The target is a putative tail protein from Staphylococcus phage phiMR25. Its binding site combines loops, strands and a helical flank, with hydrophobic side chains bordered by polar and charged ones.

Target sequence: ANMKNSNDRIILFRKAGEKVDATKMLFLTEYGLSHEADTDTEDTMDGSYNTGGSVESTMSGTAKMFYGDDFADEIEDAVVDRVLYEAWEVESRIPGKNGDATKFKAKYFQGFHNKFELKAEANGIDEYEYEYGVNGRFQRGFATLPEAVTKKLKATGYRFHDTTKADALTGEDLTAIPQPKVDSSTVTPGEV

The starting design is a 63-residue minibinder: SVSDNGEVTKEQFDRAMKEMRAVFIKKKAGVSTDDLIAELEKSLDLYPLSMRIQMLLFVLQVQ

The two are predicted to dock like this:
Amino acid sequence: ANMKNSNDRIILFRKAGEKVDATKMLFLTEYGLSHEADTDTEDTMDGSYNTGGSVESTMSGTAKMFYGDDFADEIEDAVVDRVLYEAWEVESRIPGKNGDATKFKAKYFQGFHNKFELKAEANGIDEYEYEYGVNGRFQRGFATLPEAVTKKLKATGYRFHDTTKADALTGEDLTAIPQPKVDSSTVTPGEV
Amino acid sequence: SVSDNGEVTKEQFDRAMKEMRAVFIKKKAGVSTDDLIAELEKSLDLYPLSMRIQMLLFVLQVQ
Repeated sequence: ANMKNSNDRIILFRKAGEKVDATKMLFLTEYGLSHEADTDTEDTMDGSYNTGGSVESTMSGTAKMFYGDDFADEIEDAVVDRVLYEAWEVESRIPGKNGDATKFKAKYFQGFHNKFELKAEANGIDEYEYEYGVNGRFQRGFATLPEAVTKKLKATGYRFHDTTKADALTGEDLTAIPQPKVDSSTVTPGEV
Repeated sequence: SVSDNGEVTKEQFDRAMKEMRAVFIKKKAGVSTDDLIAELEKSLDLYPLSMRIQMLLFVLQVQ
């Protein structure tokens, strides 16, 4: 079976207080986002009820380490030094609309890196695990990706069309549909 | 054809890692980021979109 490494999410971090572009977490091989509510119950004559509670949110994952990419060192330092970081989860397959058409659907977080774990292997590319604790309530929005990445993403997709007849797939939009991907069982192995 | 971002095979992943190590070596040798992107574009069709994006991000970010 094929290894599933199809996460179209791009994870970025920026140290709070720095006026720099966010740093991308390269070659993320595992990713998870967890929201877990603590609930209490209240007993009444009619039975037990769940009451509201606090929500704990955690982002985690595994990524590859490469020479020349200092991001792993930065995360390790952030855990030890207890540094506040901004974070983004960008859904690269979901572009925005209207004024956000050149951006992508995203979540924005503020919080702290709480775990860095190096997984060193002989004769292989090292990996690291991270956990990031989210403060408070995350925000939804749209995030900017580098132009080269945006251009590539736009070239392989089509825009959202509304259900109304005024926005039907017709005319220039229909004739501008990119060539179908060609993968013939009788041509070549390998799919790109 | 390009897969529609379902899955990346282990072979594709391993090949991409090898290419990215080559990119790092070339960066150390002084090859510009623009030249590296141009070279990478010639082989990107071998990978699903999710992998293409990761490889571009690597070239843009790695020193």

Every verdict on binding comes from a prediction, and the structures too are computed rather than measured.

## E7N, M17V and F24V

Problem: What happens when the binder takes E7N in its opening loop, with M17V and F24V in helix 1?

Solution: Predicted binding is about the same, so the starting design remains the baseline. The smaller V17 loses target F27 but keeps F66 and I125, while V24 keeps target Y67 and N7 lets go of target K4. Binder F13 and A16 now cover target F27, perhaps compensating.

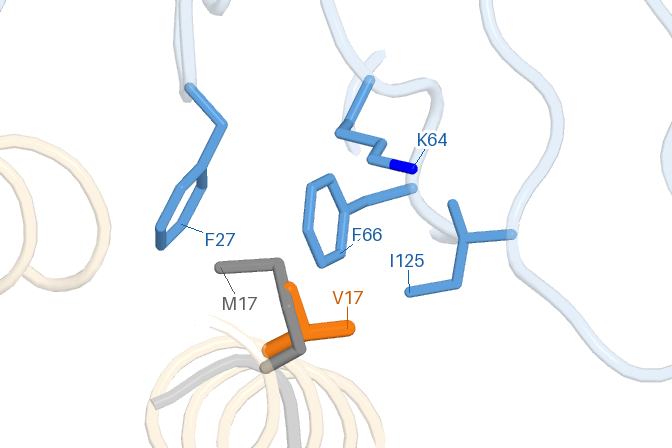
M17V near target F27, K64, F66 and I125, with the old side chain gray, the new one orange and target residues blue. In every panel, a dashed line is a polar contact in that particular model; the discussion ignores those that don't recur across predictions.

## V8L

Problem: Does lengthening a loop side chain through V8L matter?

Solution: It makes little difference to predicted binding, and V8 stays. Valine rests on target N5, whereas leucine finds no lasting partner. The binder shifts and picks up contacts near the target's C-terminus, which may offset losses at target M3 and F27.

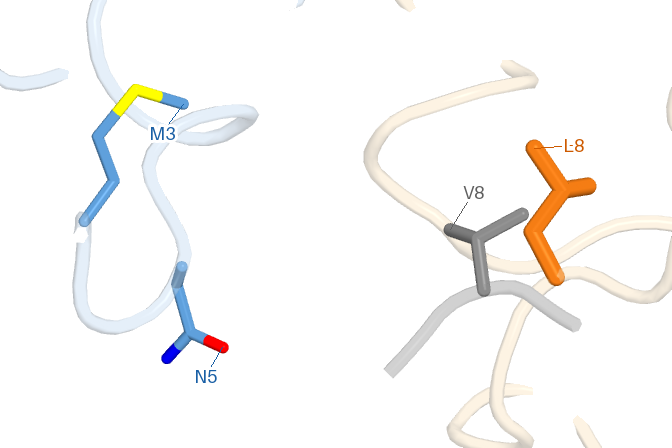
V8L beside target M3 and N5.

## S50W

Problem: How does the binder fare with S50W in helix 3?

Solution: This variant is predicted to bind better and becomes the baseline. Serine only grazes the target loop from N5 to D8, while tryptophan lies against target M3, K4 and N5. Its broad ring probably buries surface that serine cannot reach.

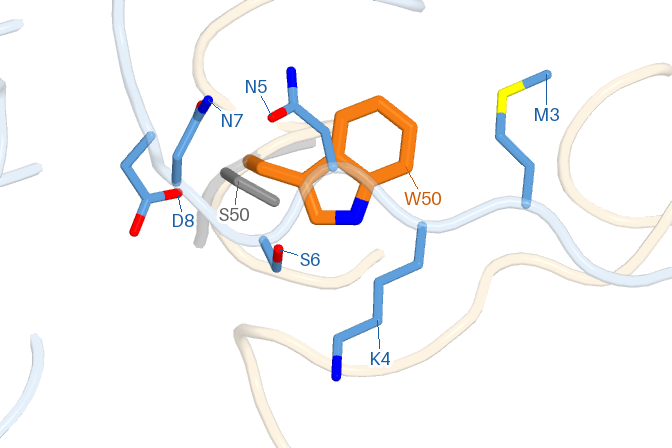
S50W along target residues M3 to D8.

## Q61W

Problem: What does Q61W do at the end of helix 3?

Solution: The binder is predicted to bind worse, so Q61 stays. Glutamine hydrogen-bonds to target D69 and the backbone of target K24. Tryptophan exchanges those bonds for packing against target L12, K24 and P146, apparently a poor trade in this setting.

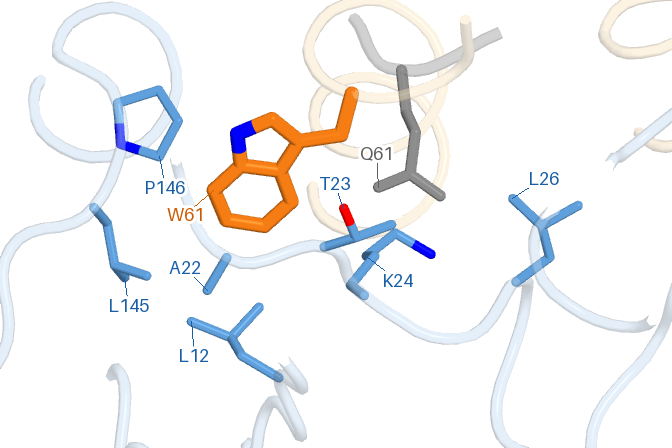
Q61W among target L12, K24, L26 and P146.

## F13M

Problem: What follows from F13M, which replaces a ring in helix 1 with a flexible chain?

Solution: Worse binding is predicted, and the baseline stands. Phenylalanine contacts target M3 and K64, but methionine merely brushes target I125. Hydrophobic character alone seems insufficient without the ring's shape and bulk.

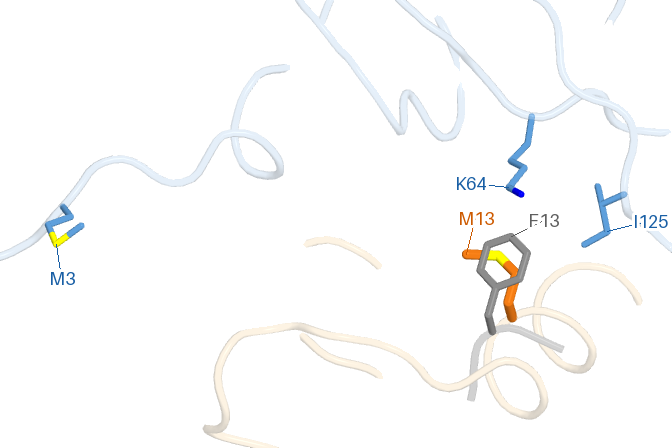
F13M near target M3, K64 and I125.

## M17I

Problem: How does the branched side chain of M17I suit helix 1?

Solution: Predicted binding holds level, and M17 is retained. Isoleucine keeps target F66 and I125 but loses F27, which binder F13 and M20 now touch. As with valine earlier, neighbors appear to cover for a shorter hydrophobic residue.

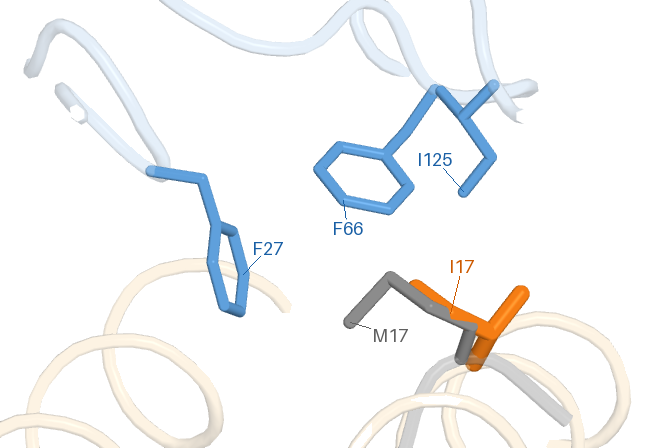
M17I beside target F27, F66 and I125.

## L44Y

Problem: What is the effect of L44Y in helix 2?

Solution: The variant is predicted to bind about as well as the baseline and is not kept. Tyrosine leans on target K152, which leucine scarcely reaches. Binder I53 and L56 already meet that lysine in the starting design, so further coverage may add little.

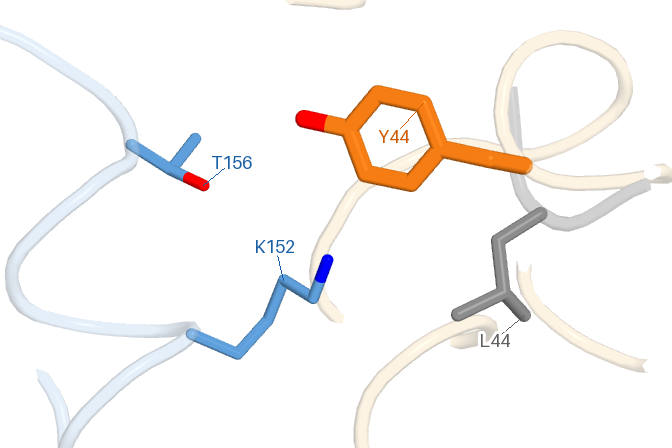
L44Y near target K152 and T156.

## N5D

Problem: Does adding a negative charge to the opening loop with N5D alter binding?

Solution: The prediction is essentially unchanged, as is the baseline. Asparagine only skims target K4, and aspartate makes no consistent contact, so the charge seems to have no partner.

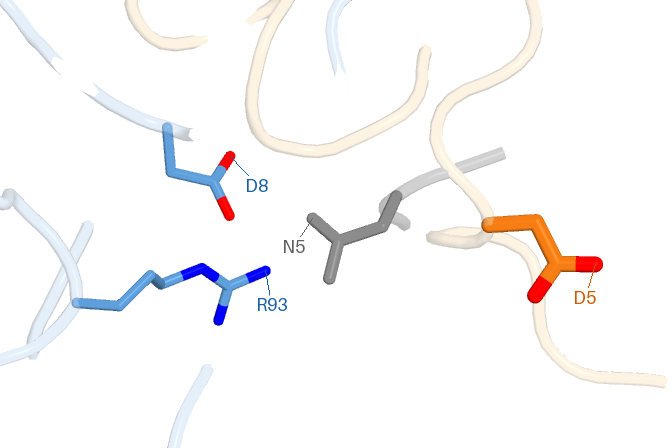
N5D with target D8 and R93.

## F24K, Q54K and Q61W

Problem: What if F24K in helix 1 is combined with Q54K and Q61W in helix 3?

Solution: The combination is predicted to bind better, and all three mutations enter the baseline. The binder settles into a different position. Its K24 trades aromatic packing on target Y67 for a salt bridge with target D70 and a hydrogen bond to the G68 backbone. Where binder Q54 bonded to the backbone of target F27, K54 bonds to that of target R9 and touches M25. Binder W61 nestles among target L12, T23, M25 and P146.

Since Q61W alone is unfavorable, its value evidently depends on its surroundings. No single mutation can take the credit.

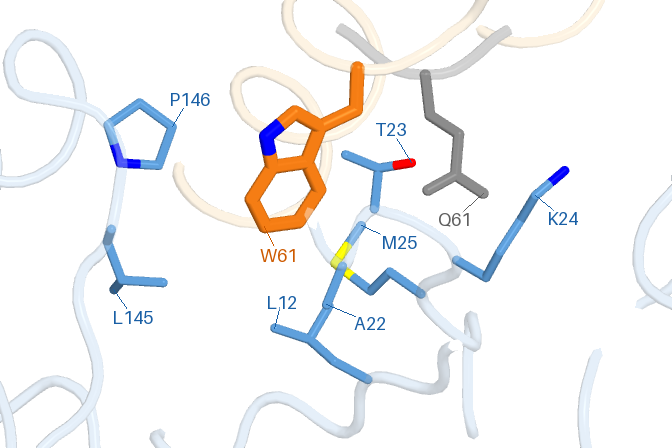
Q61W among target L12, T23, M25 and P146.

## V8P

Problem: How does V8P, a proline in the opening loop, play out?

Solution: Slightly better binding is predicted, and P8 joins the baseline. Valine's packing and backbone hydrogen bond with target M3 disappear, and proline hardly reaches target N7. These contacts do not explain the gain, though a stiffer loop might.

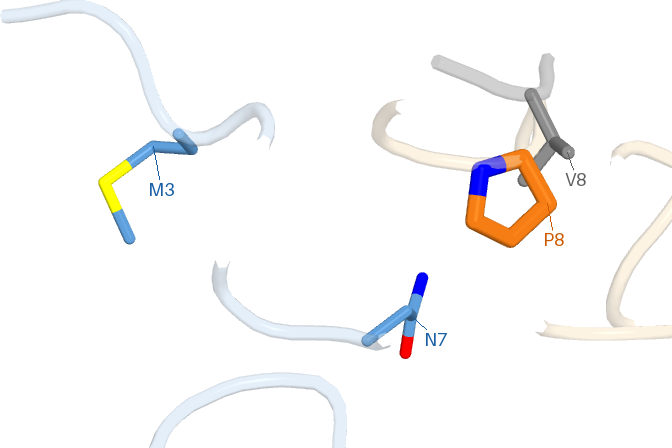
V8P near target M3 and N7.

## E7M

Problem: What comes of removing the neighboring loop charge with E7M?

Solution: This variant is predicted to bind slightly worse, so E7 stays. Glutamate hydrogen-bonds to target N7, whereas methionine only rests against it. New backbone hydrogen bonds nearby may soften the loss.

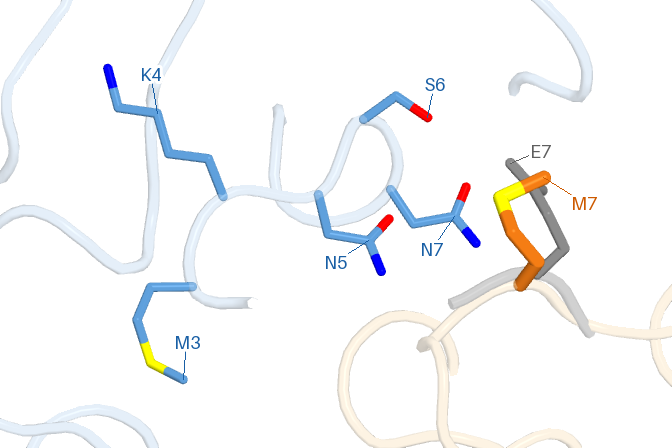
E7M along target residues M3 to N7.

## L56V

Problem: Does shortening a helix 3 side chain through L56V make a difference?

Solution: Hardly any is predicted, and L56 is kept. Valine preserves leucine's contact with target K152 and adds V149, suggesting that either aliphatic residue suits this target helix.

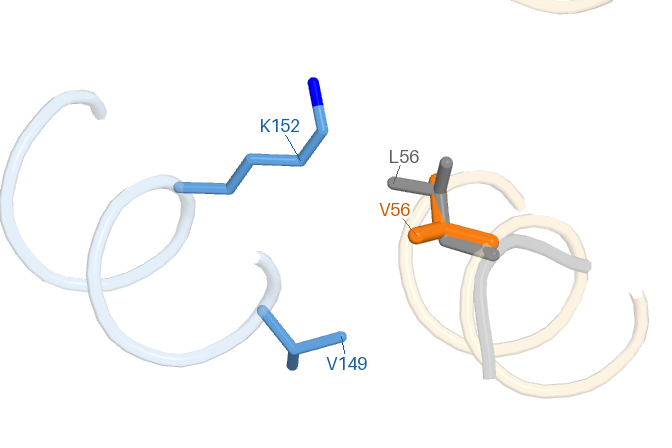
L56V beside target V149 and K152.

## K24F, W50S and W61Q

Problem: What happens when K24F, W50S and W61Q restore three starting residues in helices 1 and 3?

Solution: The result is predicted to bind far worse and is set aside. The binder shifts, and F24 cannot form the salt bridge to target D70. Binder W50 by now spans target N7, D8, S92, R93 and L153, of which serine keeps only N7. Binder Q61 regains its hydrogen bonds but leaves target L12, M25 and P146. Losing both large rings plausibly matters, although the three effects cannot be separated.

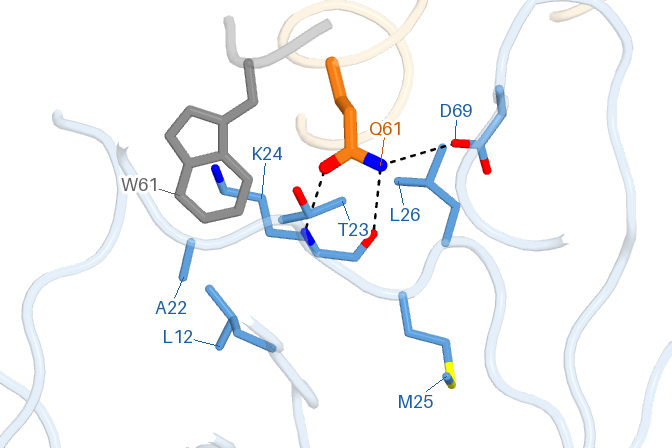
W61Q among target L12, K24, M25, L26 and D69.

## K10R

Problem: How does K10R, which keeps a positive charge in helix 1, compare?

Solution: It is predicted to bind worse, and K10 remains. Both residues sit near the like charge of target K64, though arginine adds a salt bridge to target E121 and contacts with A1 and M3. The cost may lie elsewhere: binder F13 loses target L28, and binder D14 and K18 lose target I125.

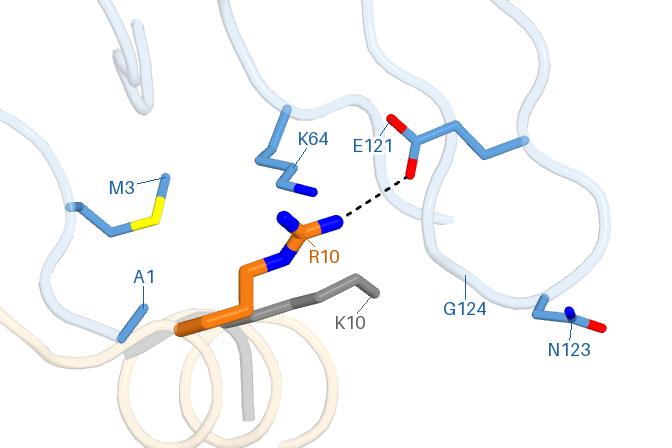
K10R near target A1, M3, K64 and E121.

## K24Y

Problem: What does exchanging charge for a polar ring, K24Y, do in helix 1?

Solution: Predicted binding is much the same, so the baseline keeps K24. Tyrosine gives up target F66 and the D70 salt bridge, but lies against target G68 and hydrogen-bonds to its backbone. The salt bridge therefore appears replaceable.

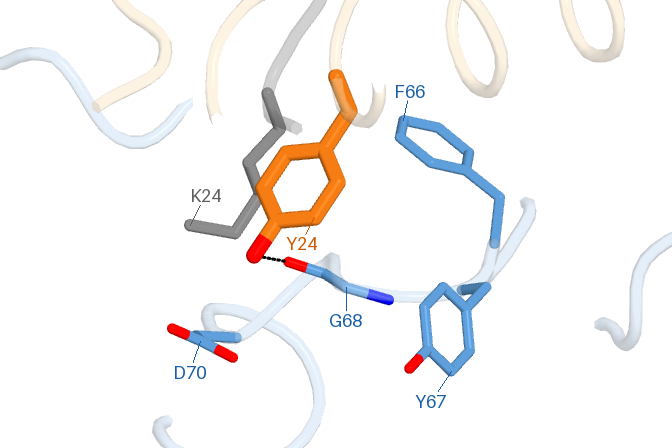
K24Y beside target F66, Y67, G68 and D70.

## F13Q

Problem: How does the binder respond to an amide in helix 1, through F13Q?

Solution: Far worse binding is predicted, and F13 stays. Phenylalanine covers target F27, L28, T29 and K64, whereas the glutamine variant cannot be placed reliably on the target. Together with F13M, this suggests that the ring anchors helix 1.

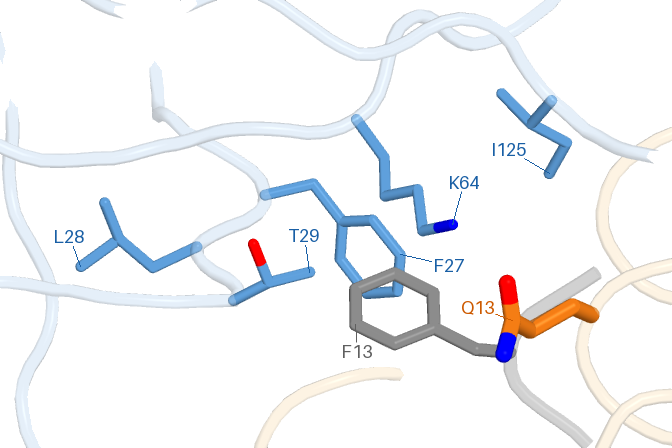
F13Q with target F27, L28, T29, K64 and I125.

## What this target wants

The best design carries V8P, F24K, S50W, Q54K and Q61W. It is predicted to bind far better than the start, with moderate confidence in the modelled interface.

Final sequence: SVSDNGEPTKEQFDRAMKEMRAVKIKKKAGVSTDDLIAELEKSLDLYPLWMRIKMLLFVLWVQ

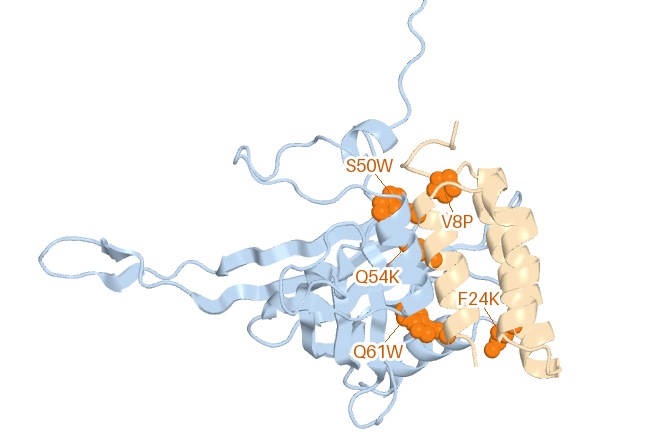
The final complex, with the target pale blue, the binder pale orange and side chains that differ from the start as orange spheres.

The predictions favor large aromatic anchors on the binder: phenylalanine at 13 against target F27 to T29, and tryptophan at 50 between target N7, R93 and L153. They favor tryptophan at 61, by target M25 and P146, when it arrives with lysines at binder 24 and 54, although tyrosine then serves equally at 24.

Binder positions 17 and 56 tolerate the other hydrophobic residues tried, while the loop slightly prefers glutamate at 7 and proline at 8. The predictions argue against removing the ring at 13, placing arginine at 10, introducing W61 alone, or reverting 24, 50 and 61 together.